The starting design was a nanobody against a cupin 2 conserved barrel domain-containing protein from unclassified Chloroflexota.

Target sequence: MPGLMKKNLDAPDETMSYPDGSRAQMLALGESFVARSTLLPGWSWDTQVRRYGGGPSCPMTHREYVVSGRIRYVFDDGSEAEAQPGDHLLIPPGHRGAVIGGEPCVLLDW

Starting nanobody: QVQLQESGGGLVQAGGSLRLSCVASGRTARMILTVWFRQAPGKERKFVAAILFLKTDYAESVKGRFTISRDNAKNTVHLQMNSLKPEDTAVYYCHSIPSLDLRGYWGKGTQVTVSS

Folding the sequences together gives this model.
């Protein structure tokens, strides 16, 4: 089918898995990408990345949309923000996320 | 265990270019998140550039001059450094988190010296 590109995040091109069973499923569509992160209750940068030798904060810029659940970000300058379903975020480098509450946080990232 | 090896450092005059490489060996794991840091003598380690899948990001001080890229077939990440300045002088380290092992691995570093 000329012009249409279709992929499904349930069949990702790559998956990043965390020790707690959280994951990010990633797809490429041409030169663009989309990811769906499913972060379980208790997930945080500190518990799932920093504890295992990853740096003190995420060095990447993210464009995110919160599908469900809630997440808190702490930034290198000490500022904080919480996000809830329907929030669309532009997140600068130097952040650490932590899932809030007892429900998984599902995010889209591009 | 994964081992990372940086290469491509050296002495170069201001305005010159160098291409650093970070090669993973040991267990066969794809480098998913790779970050270049640099450390000048007596200074703290600073972020330079990162690549996660297709997504790249750069420290403001190197934007437009440095380009990070990934060669999955060779399990290698490159840092192309153009328009080098004396303030780019540092030991450059790669840090990587492979897809099957969330432990972050560090290379030993490669010295970059930019003379005026």
């Amino acid at each position: 089918m000329p012009g249409l590109m279709k992929k499904n995040l349930d069949a990702p091109d790559e998956t990043m898995s965390y020790p707690d069973g959280s994951r990010a499923q990633m797809l490429a569509l041409g030169e663009s990408f989309v990811a769906r992160s499913t972060l379980l209750p208790g997930w945080s940068w500190d518990t799932q990345v920093r504890r295992y030798g990853g740096g003190p904060s995420c060095p990447m810029t993210h464009r995110e949309y919160v599908v469900s659940g809630r997440i808190r970000y702490v930034f290198d300058d000490g500022s904080e923000a919480e996000a809830q379903p329907g929030d669309h975020l532009l997140i600068p480098p130097g952040h650490r996320g932590a899932v809030i509450g007892g429900e998984p946080c599902v995010l889209l990232d591009w | 265990q994964v081992q990372l090896q940086e290469s491509g450092g050296g002495l170069v005059q201001a305005g010159g270019s160098l291409r650093l490489s970070c090669v993973a060996s040991g267990r066969t794991a794809r480098m998913i998140l790779t970050v270049w840091f640099r450390q000048a003598p007596g200074k703290e380690r600073k972020f330079v550039a990162a690549i996660l899948f297709l997504k790249t990001d750069y420290a403001e001080s190197v934007k437009g001059r440095f380009t990070i890229s990934r060669d999955n077939a060779k399990n290698t990440v490159h840092l192309q450094m153009n328009s080098l300045k004396p303030e780019d002088t540092a030991v450059y380290y790669c840090h990587s988190i492979p897809s099957l092992d969330l432990r972050g691995y560090w290379g030993k570093g490669t010295q970059v010296t930019v003379s005026s």

All structures and binding outcomes were computed rather than measured. Numbering runs sequentially along each chain, without an antibody scheme.

The binder's CDR2 lay against the target's strands, with Phe53 on a patch including Met26, Leu27, Ala28 and Phe33, and Lys55 paired with target Asp109. CDR1 met target Glu14 and Met16, while CDR3 reached Tyr18, Pro19, Tyr52 and Gly53. Every substitution below was made in the binder.

## Candidate 1

The binder with phenylalanine 53 to asparagine and lysine 55 to serine was predicted to underperform the current lead, still the starting design. No reliable pose emerged, so the new contacts were unknown. Losing the ring on the target's Met26 patch, the charge facing Asp109, or both could have been responsible.

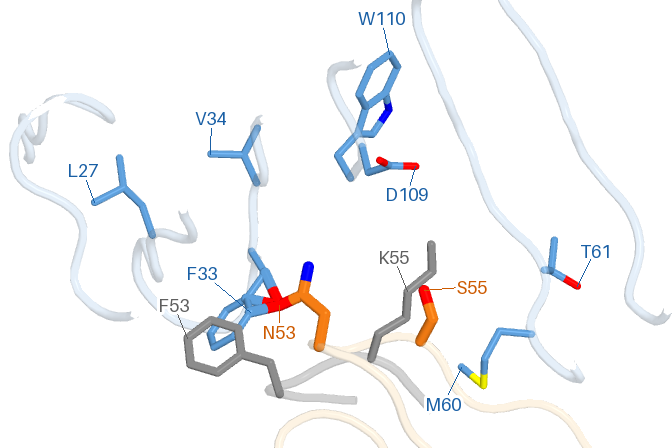
Phenylalanine 53 to asparagine and lysine 55 to serine near target Leu27, Phe33 and Asp109, with old side chains gray, new ones orange and target residues blue. Each close-up shows one of several predicted models, with close polar atoms joined by dashes; the text goes by what most predictions agree on, which may be fewer bonds.

## Candidate 2

Relative to the current lead, leucine 102 to phenylalanine strengthened the modelled association and was kept. The ring retained leucine's packing on target Tyr18 and Pro19 and added Ser17, suggesting that a broader, flat side chain covered this surface better.

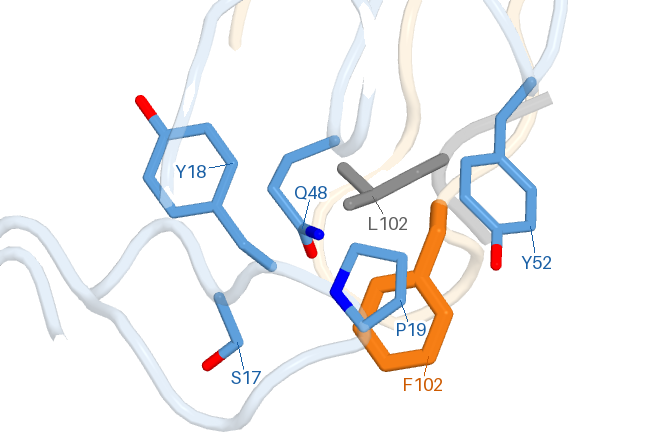
Leucine 102 to phenylalanine beside target Ser17, Tyr18 and Pro19.

## Candidate 3

Leucine 52 to isoleucine with phenylalanine 53 to leucine was predicted to bind better than the current lead, and both were carried forward. Ile52 added target Phe33 to its packing on Met26 and Met60, while Leu53 held the hydrophobic patch but left Asp13. Better nonpolar fit may have outweighed losing the binder's Lys55 salt bridge and His95 hydrogen bond.

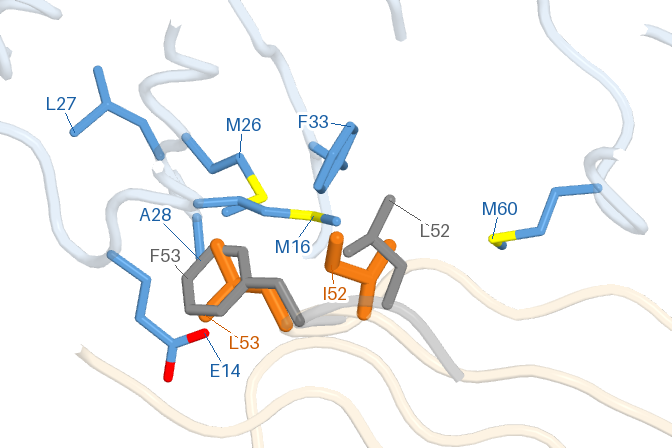
Leucine 52 to isoleucine and phenylalanine 53 to leucine near target Met26, Phe33 and Met60.

## Candidate 4

With glycine 104 to alanine introduced, predicted affinity held about steady, and the lead stood. The backbone hydrogen bond to target Tyr52 persisted, and the new methyl group touched Gly53 without evident benefit.

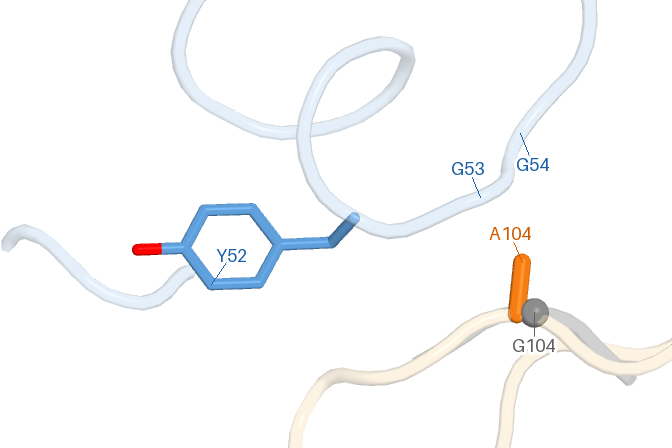
Glycine 104 to alanine beside target Tyr52 and Gly53.

## Candidate 5

The binder with alanine 29 to valine and leucine 53 to phenylalanine was predicted to underperform the current lead and was dropped. Position 29 had no lasting target contact either way. Phe53 regained target Asp13 and binder Lys55 bonded to His62, but binder Ile52 lost Phe33. These shifts gave no clear explanation.

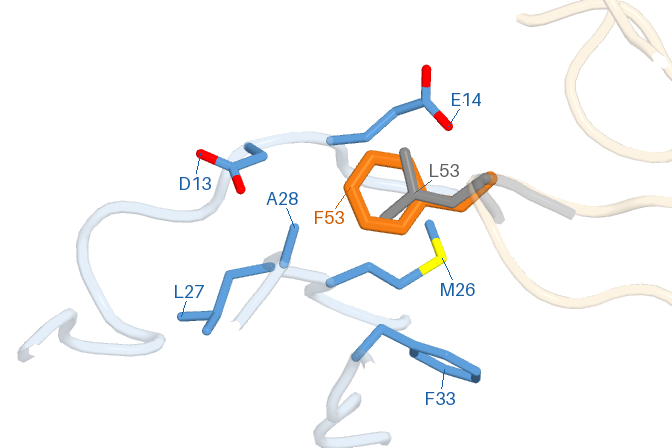
Leucine 53 to phenylalanine near target Asp13, Met26 and Phe33.

## Candidate 6

Relative to the current lead, isoleucine 32 to tyrosine weakened the computed association and was discarded. Tyrosine kept the packing on target Glu14 and Met16 and hydrogen-bonded to the Thr15 backbone, yet binder Ile52 lost target Phe33. The bulky ring may have disturbed the neighbouring fit.

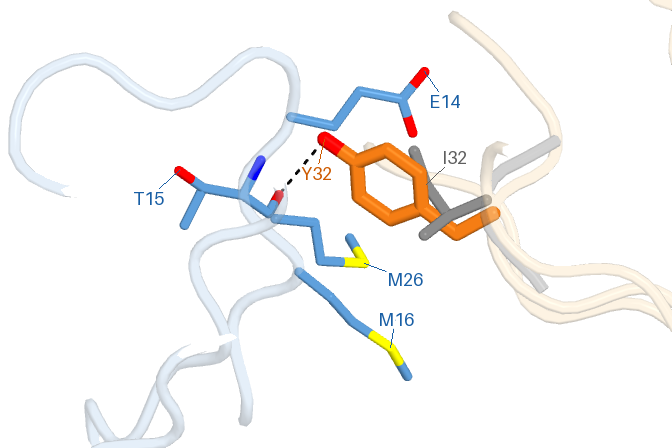
Isoleucine 32 to tyrosine beside target Glu14, Thr15 and Met16.

## Candidate 7

Leucine 33 to glutamine with leucine 54 to threonine was predicted to bind better than the current lead, and replaced it. Gln33 packed on target Met16 as leucine had. Thr54 kept target Ala28 and traded packing on Glu31 and Phe33 for a hydrogen bond to the Ser32 backbone, while binder His95 regained its bond to Gly53. A small polar residue may have suited this edge, though neither substitution was tested alone.

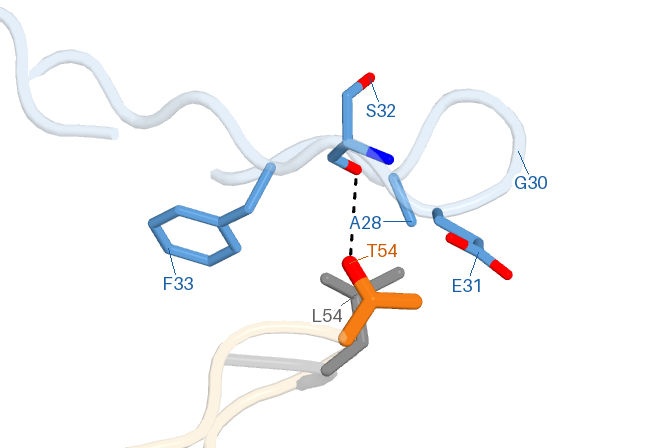
Leucine 54 to threonine near target Ala28, Ser32 and Phe33.

## Candidate 8

With leucine 53 to phenylalanine introduced alone, predicted affinity barely moved, so the lead kept leucine. The ring added target Asp13, Glu14 and Ala28, but binder Ile52 exchanged Phe33 for Met60, Thr54 lost its hydrogen bond and Ile97 left Met16. Gains and losses apparently cancelled.

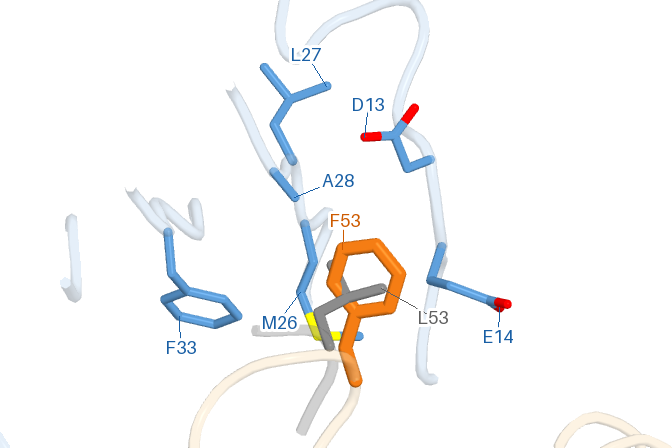
Leucine 53 to phenylalanine near target Asp13, Glu14 and Ala28.

## Candidate 9

The binder with arginine 30 to phenylalanine, isoleucine 32 to proline, leucine 53 to tyrosine and aspartate 57 to serine was predicted to underperform the current lead by a wide margin and was dropped. Phe30 could not keep the salt bridge to target Glu14, Pro32 only grazed the surface, and Ser57 lost the bond to the target's Thr61 backbone. Tyr53's new hydrogen bond to target Asp13 apparently could not compensate.

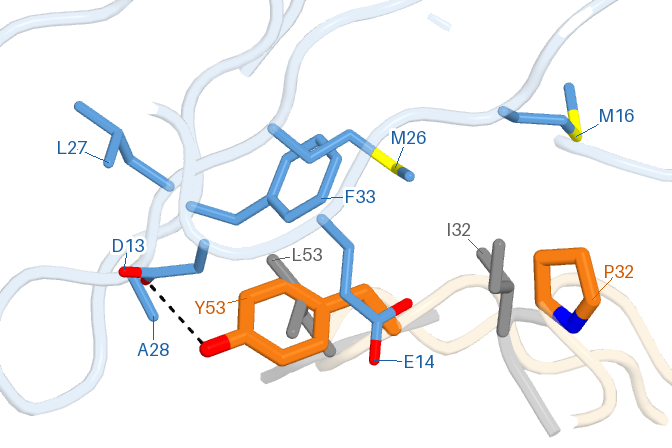
Isoleucine 32 to proline and leucine 53 to tyrosine near target Asp13, Glu14 and Met16.

## Candidate 10

Together, isoleucine 32 to valine, leucine 53 to phenylalanine, isoleucine 97 to arginine and glycine 104 to alanine strengthened the modelled association relative to the current lead, and all were kept. Val32 packed on target Met16 as well as Glu14. Arg97, long with a polar tip, stayed on Met16 and added a hydrogen bond to the target's Ser17 backbone. Phe53 again spread across its patch, and Ala104 held the bond to target Tyr52. Those last two had each been neutral alone, pointing to Val32, Arg97 or the combination.

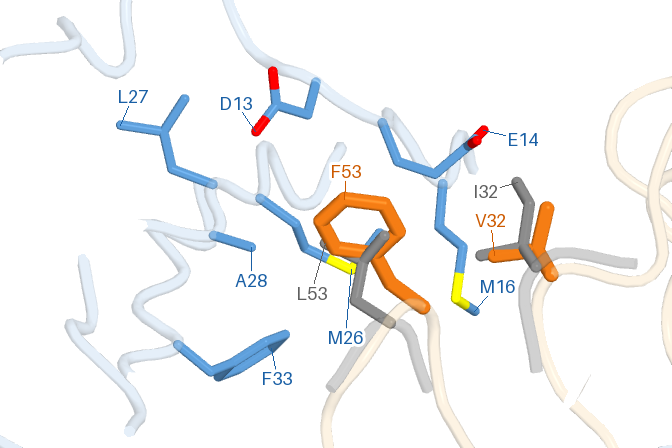
Isoleucine 32 to valine and leucine 53 to phenylalanine near target Glu14, Met16 and Met26.

## Candidate 11

Threonine 54 to glycine with alanine 104 to glycine was predicted to bind far worse than the current lead and was rejected. Gly54 lost target Ala28 and scarcely reached Phe33. Gly104 kept its backbone bond, although binder His95 left target Gly54. Since glycine and alanine had been interchangeable at 104 earlier, lost packing or added flexibility at 54 seemed the likelier cause.

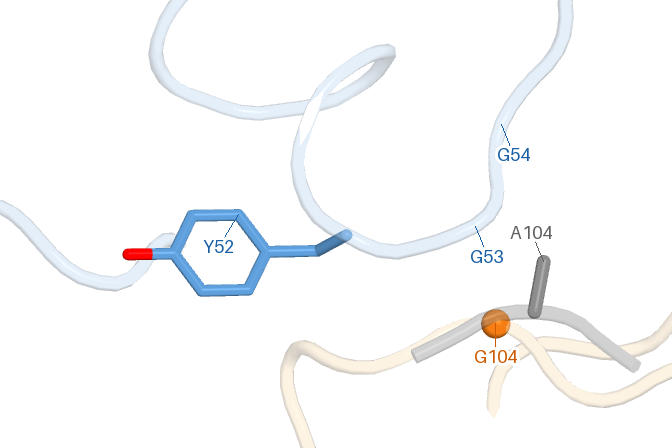
Alanine 104 to glycine beside target Tyr52, Gly53 and Gly54.

## Candidate 12

With valine 32 to tryptophan, glutamine 33 to methionine, histidine 95 to serine and phenylalanine 102 to tyrosine introduced, predicted affinity fell, and the lead stood. Trp32 shifted from target Glu14 toward Thr15 and Ser17, and Met33 reached Met60. However, Ser95 lost hold of the target's Gly53 and Gly54, Tyr102 lost Tyr52, and binder Lys55 left Trp110. The cost could not be assigned to one substitution.

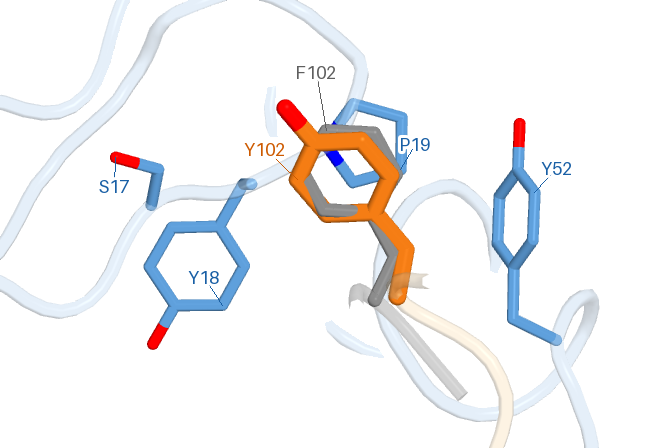
Phenylalanine 102 to tyrosine near target Tyr18, Pro19 and Tyr52.

## Candidate 13

The binder with lysine 55 to glycine and arginine 97 to lysine was predicted to underperform the current lead severely and was dropped. Lys97 reproduced arginine's contacts. Gly55 gave up the salt bridge to target Asp109, the packing and backbone bond at Trp110, and most contact with Phe33, making it the likelier cause.

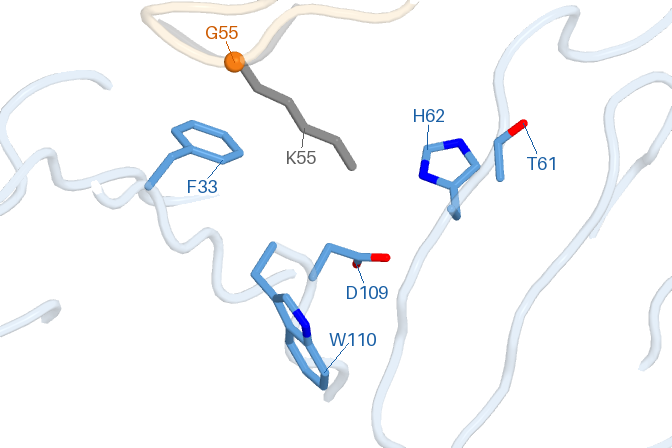
Lysine 55 to glycine near target Phe33, Asp109 and Trp110.

## Candidate 14

Relative to the current lead, lysine 55 to tyrosine with aspartate 57 to tyrosine greatly weakened the computed association, and neither was kept. The rings still packed on target Phe33 and Met60, respectively, but the Asp109 salt bridge and the bonds to the Trp110 and Thr61 backbones disappeared. Packing alone seemed a poor replacement for these polar links.

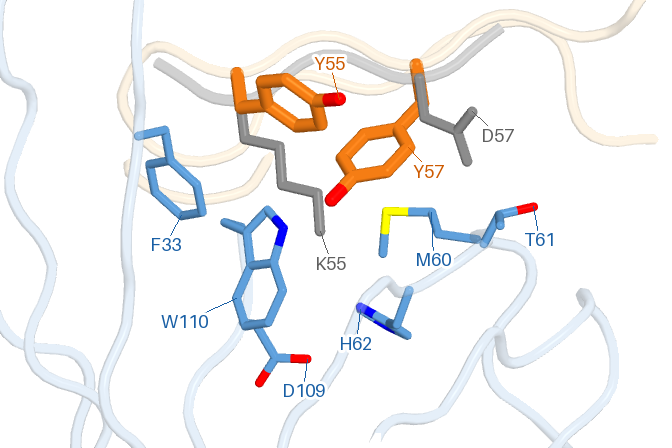
Lysine 55 and aspartate 57 to tyrosine near target Phe33, Met60, Thr61 and Asp109.

## Candidate 15

The set of alanine 29 to serine, valine 32 to leucine, isoleucine 52 to leucine and arginine 97 to leucine was predicted to bind worse than the current lead and was discarded. Ser29 stayed clear of the target, and Leu32 and Leu52 both gained target Met26. Leu97 lost the bond to target Ser17 and only brushed Met16, which may have outweighed that packing.

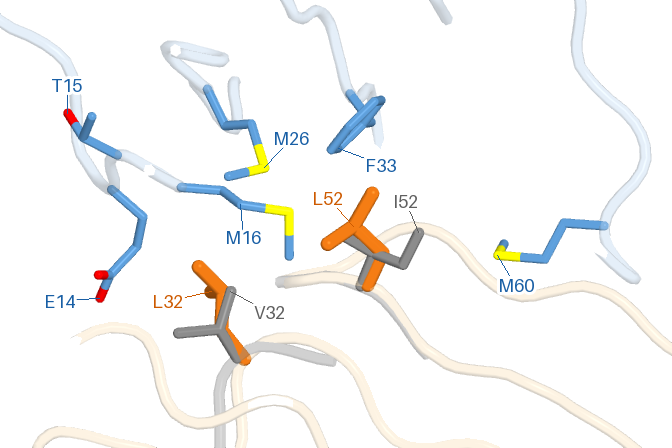
Valine 32 and isoleucine 52 to leucine near target Met16, Met26 and Met60.

## Candidate 16

With phenylalanine 102 to tryptophan and alanine 104 to aspartate introduced, predicted affinity fell, and the lead stood. Trp102 kept target Tyr18 and Pro19 but lost Ser17 and Tyr52. Asp104 retained its backbone bond and packed on target Gly53 and Gly54. A poorer ring fit or an unpaired charge could have explained the decline.

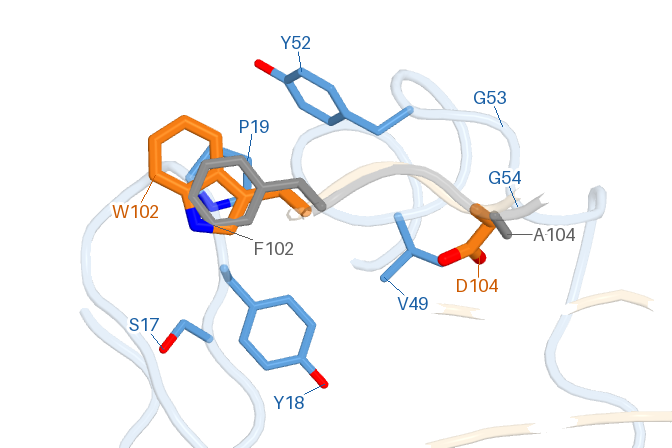
Phenylalanine 102 to tryptophan and alanine 104 to aspartate near target Tyr18, Pro19 and Tyr52.

## What the target wants

Candidate 10 was the best overall, with a confidently modelled interface and far better predicted binding than the start.

Final nanobody: QVQLQESGGGLVQAGGSLRLSCVASGRTARMVQTVWFRQAPGKERKFVAAIIFTKTDYAESVKGRFTISRDNAKNTVHLQMNSLKPEDTAVYYCHSRPSLDFRAYWGKGTQVTVSS

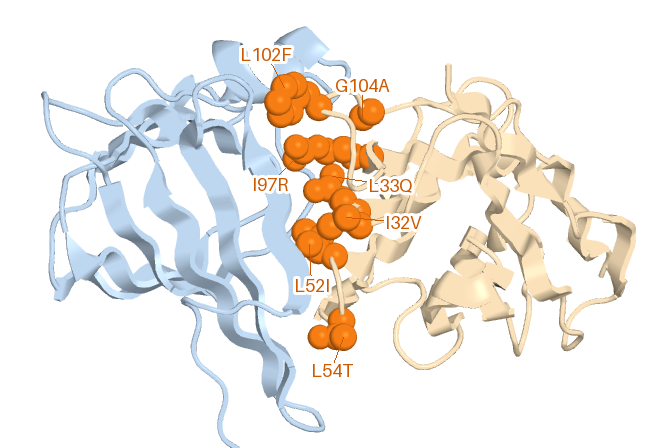
The final complex, with the target pale blue, the binder pale orange and side chains differing from the start as orange spheres.

In CDR2, the predictions favored hydrophobic residues at the centre: isoleucine at 52 against target Met60, and phenylalanine or leucine at 53 over Met26 and Phe33. Beside them, they favored threonine at 54, lysine at 55 facing target Asp109 and Trp110, and aspartate at 57 bonding to the Thr61 backbone.

In CDR1, they favored keeping Arg30 opposite target Glu14, with a compact branched residue at 32. In CDR3, they favored His95 at target Gly53, a long basic side chain at 97 reaching Ser17, phenylalanine at 102 on Tyr18 and Pro19, and a small residue at 104 bonding through its backbone to Tyr52.

The predictions argued against aromatic bulk at 32, glycine at 54, and replacing the charges at 30, 55 or 57, although most of that evidence came from combined substitutions.